The target is a bacterial DUF4288 domain-containing protein: MIYRVTARFKPATAGELRRRLDDGTIAAQQPDGQEMVDSLRRAVVKDDGEVMWSERCYCQPPLTHERATILDHYFNDLTTEAIEDYQEYDGRPFMDYLDALVETPTARSDAT

The starting design is a 70-residue minibinder: SELERILLLNAVADEIYEPAKRILEETGDEEALRAFVREQLEKRGLGEPDNVVFVTYSVLYSIFKEAEQQ

The predicted pose of the binder on its target:
């Protein structure tokens, strides 16, 4: 099944999550790691701070494995709704949001 | 390395998949599956709780995926 997923991101974990989306430590997890990475790279942040994406999952309940191994480290209040196909949502790209967070006060010596 | 750990745990999940699946099918009990996974990981020196969670849910995901695709 394909699901619409919504969750609230834990901003303090941004550096760790951003690194792990690229260093293979999520993607290498079988059987769901690459789907998680691909899905999170399509995610958006809504105006209220909620993160939204679509993801294929075979778990019952939905996303149980993903939550237990990865997602609960980075998100709270995760909800799912079954949908017919992958969707792209309107909002700020989650990857851009993460990049902005890792450019934090230590980097605040201004890029100038 | 974390990547080495993940690859090793993937390999364990593949190795134990058929007997693990049989246990779940015969008992209907995920705790029995988890106990089997822990035992198999402990034999390999990998019995840390996070590894048990990893492999248990990897096996469960694969069982459900196989069932949906049939």
């Amino acid at each position: 099944m394909i699901y619409r997923v919504t969750a609230r991101f834990k901003p303090a974990t941004a550096g760790e999550l951003r690194r792990r989306l690229d260093d293979g430590t999520i993607a290498a997890q079988q059987p769901d790691g690459q789907e998680m990475v691909d899905s999170l790279r399509r995610a958006v942040v809504k105006d209220d701070g909620e993160v939204m994406w679509s993801e294929r999952c075979y778990c019952q309940p939905p996303l149980t494995h993903e939550r237990a191994t990865i997602l609960d480290h980075y998100f709270n209040d995760l909800t799912t709704e079954a949908i017919e196909d992958y969707q792209e949502y309107d909002g700020r790209p989650f990857m851009d949001y993460l990049d902005a967070l890792v450019e934090t006060p230590t980097a605040r010596s201004d890029a100038t | 390395s974390e990547l080495e750990r993940i690859l090793l745990l993937n390999a364990v999940a593949d190795e134990i998949y058929e007997p693990a699946k049989r246990i779940l099918e015969e008992t209907g009990d995920e705790e029995a599956l988890r106990a089997f996974v822990r035992e198999q990981l402990e034999k390999r020196g990998l019995g840390e709780p996070d590894n048990v969670v990893f492999v248990t849910y990897s096996v469960l995901y694969s069982i459900f995926k196989e069932a949906e695709q049939q």

The binder meets the target with two helices. Helix 1 lies along the target loop running from Thr25 to Gln30, where the binder's Asn10 hydrogen bonds to the backbone of Ala28 and Gln30. Helix 3 covers the target's Gln29 to Asp32, a second loop carrying Tyr58 and Cys59, and a helix carrying Thr64, His65 and Ala68.

All the structures and binding effects here come from calculation, not from experiment. Each step makes one or two swaps in the template, meaning the best design so far, and only a predicted improvement replaces it.

What happens if the binder's Val53, which rests against target Ala68 from helix 3, becomes Ser? The swap is predicted to impair binding. Serine finds no lasting contact with the target, and the position may prefer a nonpolar side chain to a small polar one.

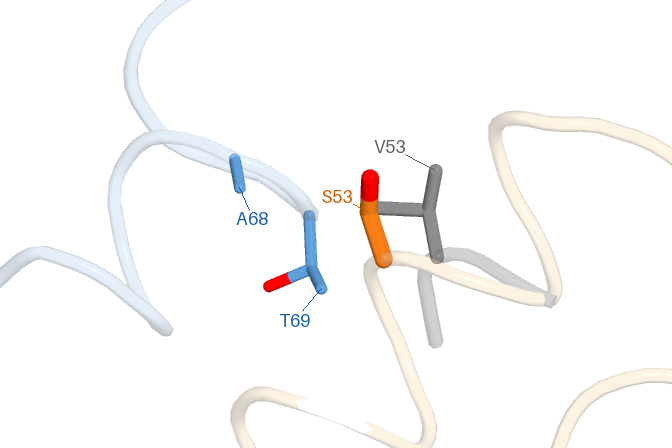
Val53 to Ser near target Ala68 and Thr69, with the old side chain in gray, the new one in orange and target residues in blue. Each close-up shows one of several predicted models, with close polar atoms joined by dashes; the description keeps to bonds found in a majority of the models.

What about Val53 to Leu together with Phe54 to Ala, changing the residues that touch target Ala68 and Gln29 respectively? Predicted affinity is about the same, so the template stays. Leu53 has no steady partner on the target, while Ala54 hydrogen bonds through its backbone to target His65. Neither original contact seems indispensable, although one swap could be offsetting the other.

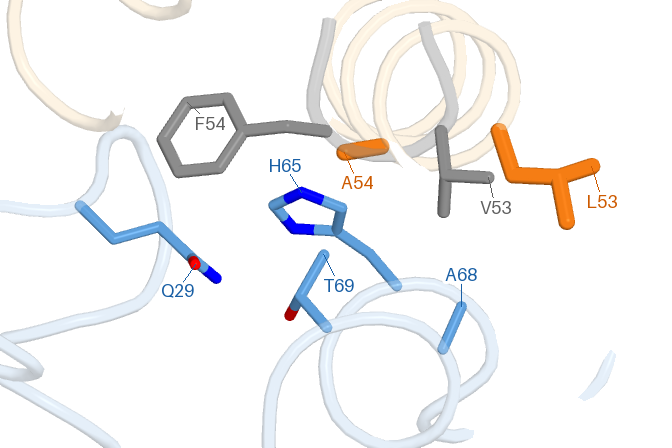
Val53 to Leu and Phe54 to Ala, with target Gln29, His65, Ala68 and Thr69.

The binder's Glu2 lies against target Thr25, and its Ser58 hydrogen bonds to the target's Gln30 backbone and His65. How do Glu2 to Tyr and Ser58 to Ala fare? The pair is disfavored by the calculation, and the binder can no longer be placed reliably. Losing the serine hydroxyl could cost the bond to Gln30, but the tyrosine may also be responsible.

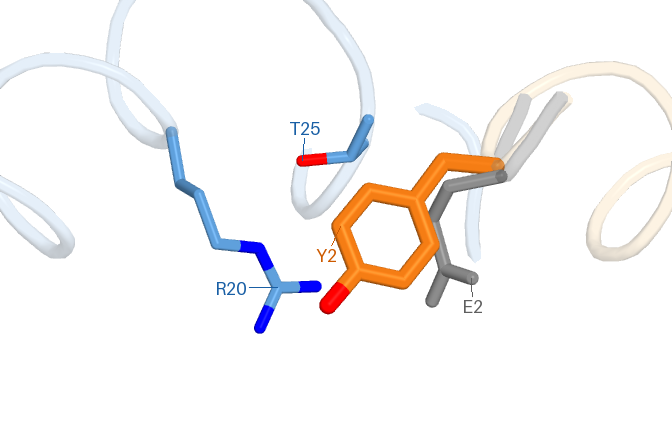
Glu2 to Tyr, with target Arg20 and Thr25.

How does Glu2 to Met, again beside target Thr25, combine with Tyr61 to His? The binder's Tyr61 sits on helix 3 among target Pro31, Asp32, Tyr58, Cys59 and His65. This variant is a better predicted binder, and both swaps enter the template. Met2 reaches target Arg20 as well as Thr25. His61 keeps the tyrosine's neighbors and adds hydrogen bonds to the target's Tyr58 backbone and His65. A compact ring with two nitrogens plausibly suits this partly polar pocket, though the credit cannot be divided between the swaps.

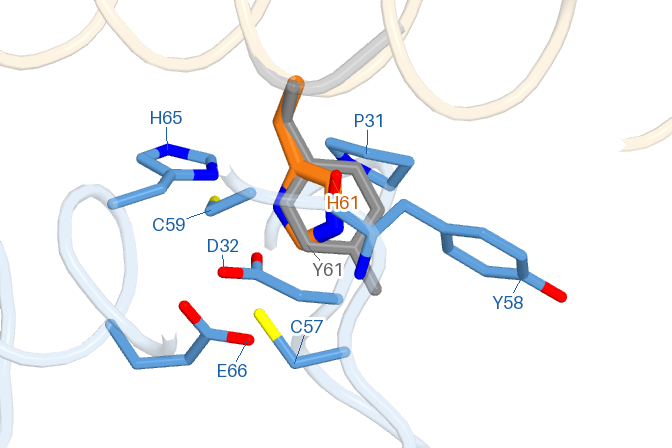
Tyr61 to His among target Pro31, Asp32, Tyr58, Cys59 and His65.

What do two arginines do, in Glu15 to Arg and Phe64 to Arg? The binder's Glu15, on helix 1, makes no steady contact, while its Phe64, on helix 3, leans on target Tyr58 and Cys59. Predicted affinity falls sharply, and no trustworthy bound arrangement emerges. Replacing an aromatic ring with a flexible, charged chain is a likely cause, but this step alone cannot show it.

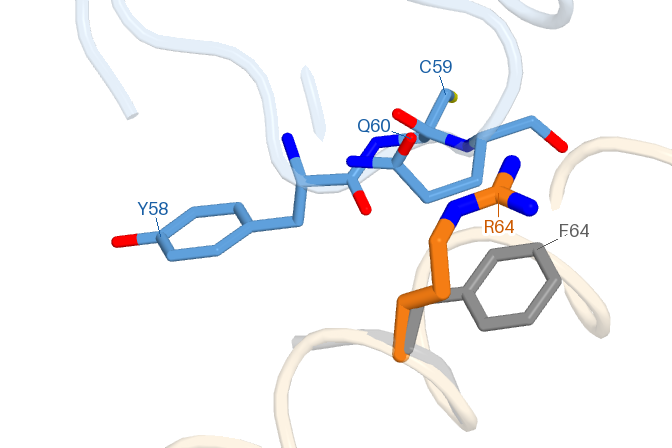
Phe64 to Arg near target Tyr58, Cys59 and Gln60, with the variant laid onto the earlier design's pose.

Does Thr56 to Phe matter, at a helix 3 position with no steady target contact? It is predicted to improve binding and joins the template. The phenylalanine does not engage the target either, and the binder's Ser58 even loses its backbone hydrogen bond to target His65. The contacts do not explain the gain; better packing within the binder is one possibility.

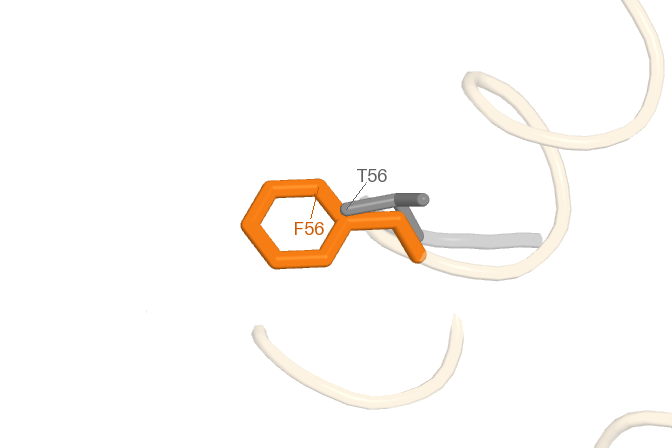
Thr56 to Phe, with no target residue close enough to be drawn.

The binder's Leu3, near the start of helix 1, only grazes target Asp23, Gly24, Thr25 and Ala28. What follows from Leu3 to Ser? The swap is expected to hurt binding badly. Serine keeps just a faint contact with Thr25. Leucine may shelter the edge of the interface or support its own helix in a way that a small side chain cannot.

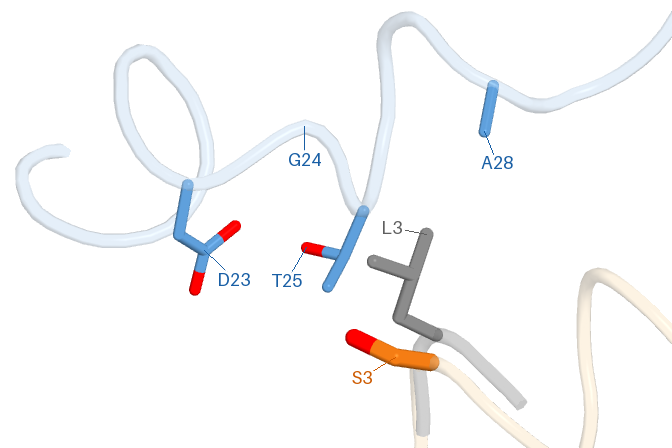
Leu3 to Ser beside target Asp23, Gly24, Thr25 and Ala28.

What if Phe54 to Tyr accompanies Phe64 to Arg? In the current template, these binder rings touch target Gln29 and Tyr58 respectively. The result is a much poorer predicted binder. Tyr54 stays on Gln29 and hydrogen bonds to the target's Gln30 backbone, but the binder's Asn10 loses its own bond to that backbone. Arg64 merely brushes target His65, and a new contact between binder Lys65 and target Asp32 apparently does not compensate.

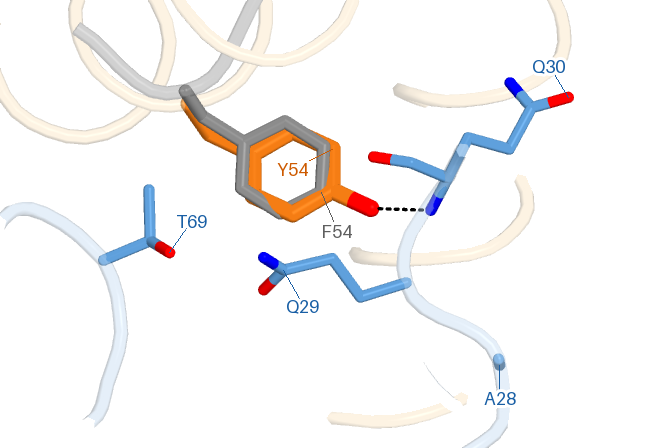
Phe54 to Tyr, with target Ala28, Gln29, Gln30 and Thr69.

And Phe64 to Arg alone, replacing the ring that rests on target Tyr58? The calculation strongly disfavors it. Arginine hardly reaches Tyr58, which suggests that a long, charged chain is a poor substitute for a flat ring here. This swap could be enough to account for both earlier losses that included it.

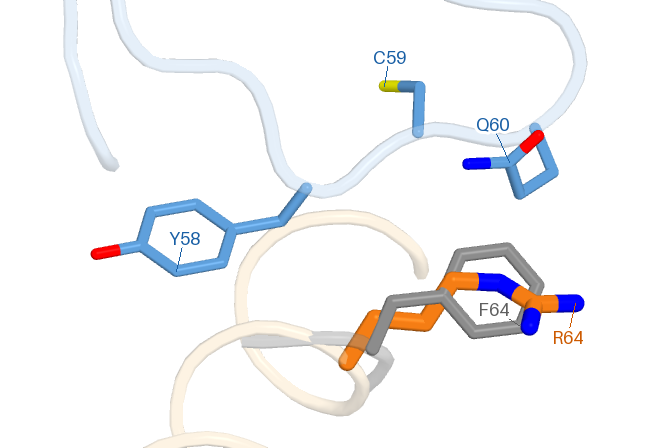
Phe64 to Arg, with target Tyr58, Cys59 and Gln60.

How does the binder take Asn10 to Ser with Ser62 to Trp? Its Asn10 bonds to the backbone of target Ala28 and Gln30, and its Ser62 lightly touches target Pro31. Predicted binding is greatly impaired, and the model settles on no dependable pose. Serine may be too short to make asparagine's hydrogen bonds, tryptophan may crowd the loop, or both.

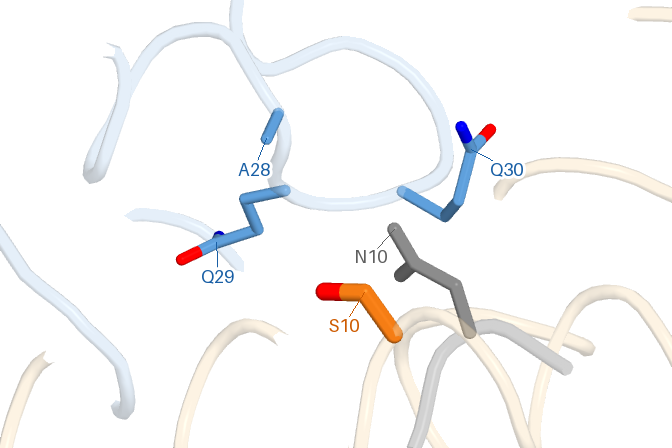
Asn10 to Ser beside target Ala28, Gln29 and Gln30.

What comes of His61 to Tyr with Lys65 to Glu? The binder's His61 hydrogen bonds to the target's Tyr58 backbone and His65, and its Lys65 lies against that same Tyr58. Predicted affinity drops steeply. Both new residues keep the old packing partners, but the histidine's hydrogen bonds are gone. Glutamate also brings negative charge into the neighborhood of target Asp32, which may add to the cost.

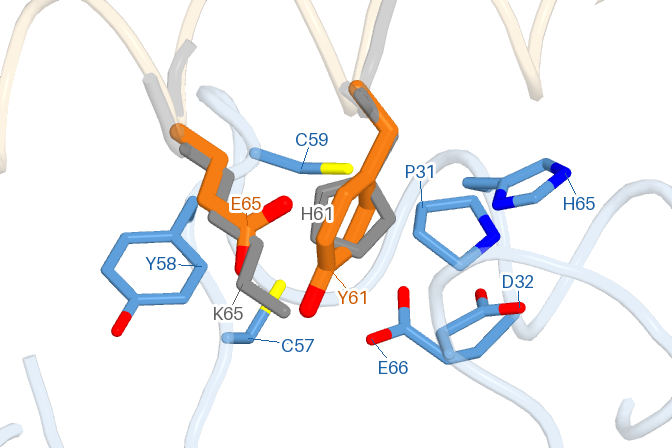
His61 to Tyr and Lys65 to Glu, with target Pro31, Asp32, Tyr58, Cys59 and His65.

Suppose His61 to Tyr is paired with Leu3 to Tyr instead, changing both the hydrogen-bonding histidine and the leucine that skims the target loop around Gly24? This is expected to hurt binding. Tyr3 settles against target Gly24 and Ala28, binder Ile6 gains target Gln29, and Tyr61 adds target Cys57 while again lacking the hydrogen bonds. The extra packing seems not to make up for them.

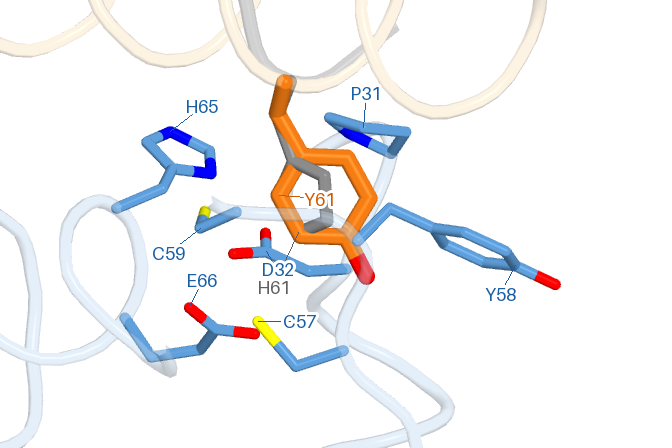
His61 to Tyr among target Pro31, Asp32, Cys57, Tyr58, Cys59 and His65.

The binder's Leu46 sits in a loop with no steady target contact, and its Ser62 just reaches target Pro31. What do Leu46 to Gln and Ser62 to Arg bring? The pair is favored by the calculation and becomes part of the template. Neither position changes its target contacts, but nearby the binder's Phe64 gains target Cys59 and its Lys65 gains target Asp32. The benefit may be indirect, through the seating of helix 3, and cannot be assigned to either swap.

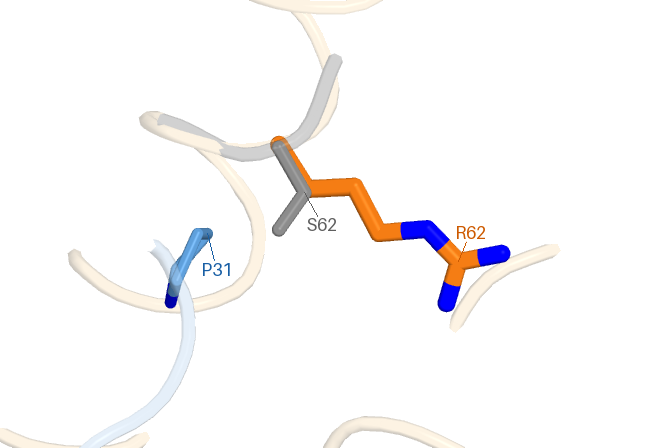
Ser62 to Arg beside target Pro31.

How does this template respond to His61 to Tyr with Gln69 to Arg? Its His61 now hydrogen bonds to target Asp32 and His65, while its Gln69 grazes target Tyr58. The variant is a far poorer predicted binder. Tyr61 bonds to Asp32 but not to His65, and Arg69 remains peripheral. Every return to tyrosine has lost the bond to target His65, which points to its value, though each came with a second swap.

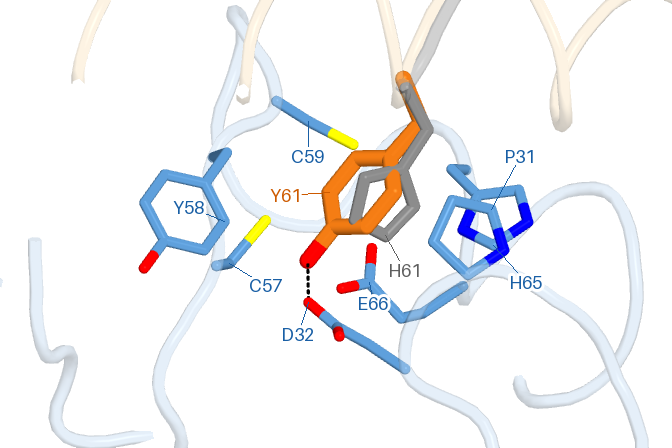
His61 to Tyr, with target Pro31, Asp32, Cys57, Tyr58, Cys59 and His65.

What about Leu3 to Ala, where the binder's leucine lightly touches target Gly24, Thr25 and Ala28? Predicted affinity falls a long way, with only a trace of contact left at Thr25. Alanine is nonpolar and comfortable in helices, so the problem it shares with serine is probably small size.

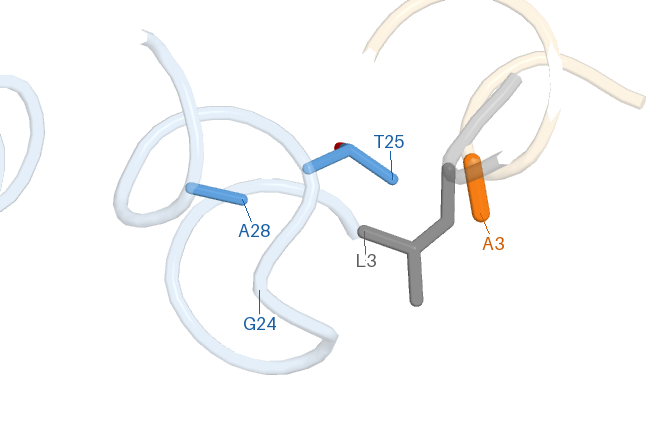
Leu3 to Ala beside target Gly24, Thr25 and Ala28.

The binder's Tyr57 covers target Thr64, His65 and Ala68, one helical turn from its His61 in the pocket by Asp32. What is the effect of Tyr57 to Val with His61 to Arg? The calculation heavily disfavors the pair and yields no convincing pose. Valine probably covers less of the target helix, and arginine may be too long for the pocket, but their effects cannot be separated.

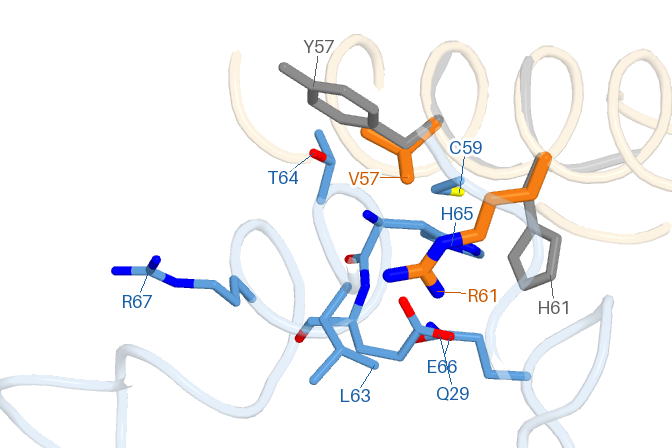
Tyr57 to Val and His61 to Arg near target Gln29, Cys59, Thr64 and His65, with the variant laid onto the earlier design's pose.

How do Phe54 to Leu and Arg62 to Ile fare, replacing a binder ring on target Gln29 and a glancing contact with target Pro31? They are predicted to impair binding severely. Leu54 shifts to target Thr69, and Ile62 presses against Pro31. Helix 1 gains contacts, including a hydrogen bond from Asp14 to target Gln30, although its Ile6 leaves target Thr25. On helix 3, Tyr57 loses target Thor64 and His61 loses its packing against target Asp32. The binder seems to shift at the expense of its central contacts.

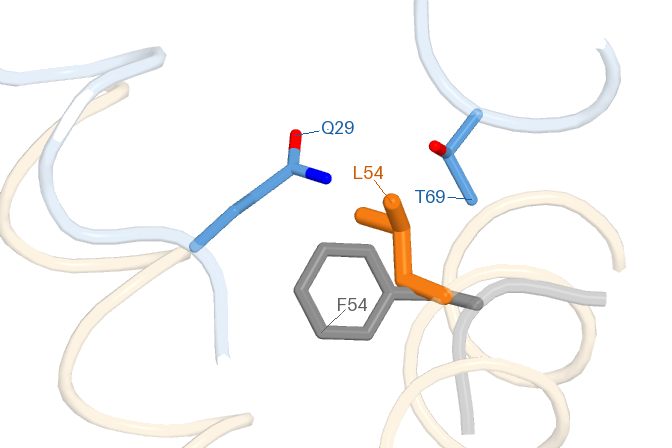
Phe54 to Leu, with target Gln29 and Thr69.

Near the end of helix 3, Phe64 touches target Tyr58 and Cys59, and Glu68 also meets Tyr58. What happens with Phe64 to His and Glu68 to Val? Predicted binding is essentially unchanged, and the template is kept. Val68 holds the Tyr58 contact, while His64 sits loosely by target Tyr58, Cys59 and Gln60. Another ring may be easier to accommodate than arginine, or valine may be masking a loss.

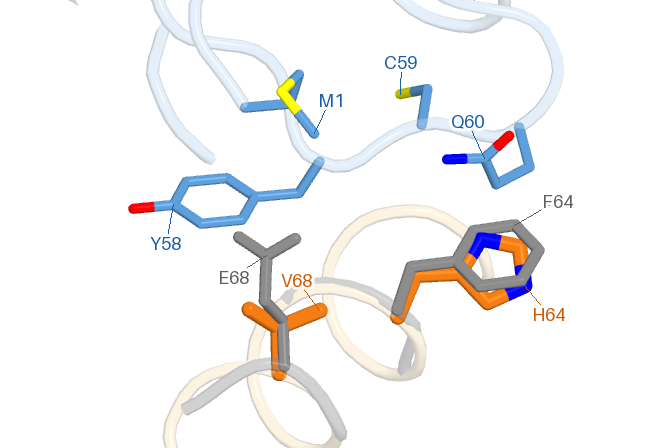
Phe64 to His and Glu68 to Val, with target Met1, Tyr58, Cys59 and Gln60.

What does Phe54 to Tyr do alongside His61 to Ser, changing the binder's contact with target Gln29 and its link to target Asp32 and His65? The combination is expected to hurt binding. Ser61 still hydrogen bonds to His65 but packs only against it and Pro31, and binder Lys65 loses target Asp32. Tyr54 again bonds to the target's Gln30 backbone as binder Asn10 lets go of it. Serine probably underfills the pocket, while tyrosine seems only to trade one bond for another.

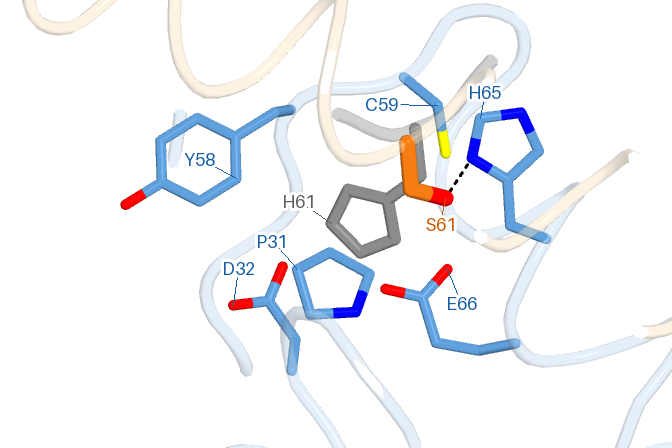
His61 to Ser among target Pro31, Asp32, Tyr58, Cys59 and His65.

The best design overall carries Glu2 to Met, Leu46 to Gln, Thr56 to Phe, Tyr61 to His and Ser62 to Arg, and is a far better predicted binder than the start. Its sequence is: SMLERILLLNAVADEIYEPAKRILEETGDEEALRAFVREQLEKRGQGEPDNVVFVFYSVLHRIFKEAEQQ

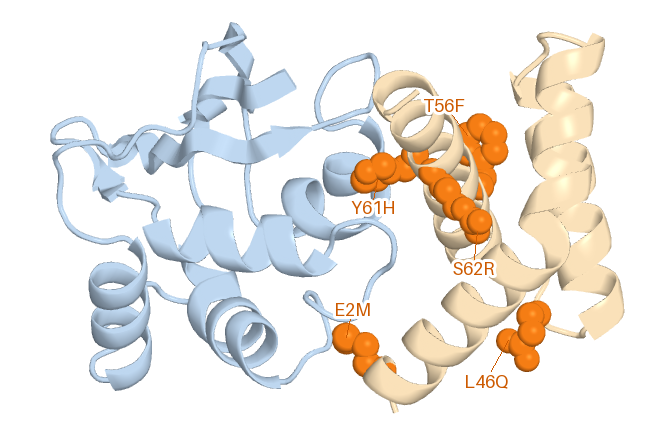
The final complex, with the target in pale blue, the binder in pale orange and the side chains that differ from the start as orange spheres.

In this confidently modelled interface, the predictions favor a histidine at binder position 61, where it both fills the pocket and hydrogen bonds to target Asp32 and His65. Around it, the binder's Tyr57 covers the target helix, Phe54 meets target Gln29, and Phe64 rests on target Tyr58 and Cys59. Binder Lys65 and Glu68 also touch Tyr58, with the lysine forming a salt bridge to target Asp32. The exposed backbone of the target loop takes hydrogen bonds from the binder's polar Asn10 and Ser58, while sizeable nonpolar side chains at binder positions 2, 3 and 6 line the stretch around target Thr25.

The predictions also favor Phe56 and the pairing of Gln46 with Arg62 in the binder, despite little or no direct contact. They argue most clearly against small residues at position 3, serine at 53 and arginine at 64. On the evidence of paired swaps, they also discourage replacing His61 or gaining contacts at the edge while loosening those at the center.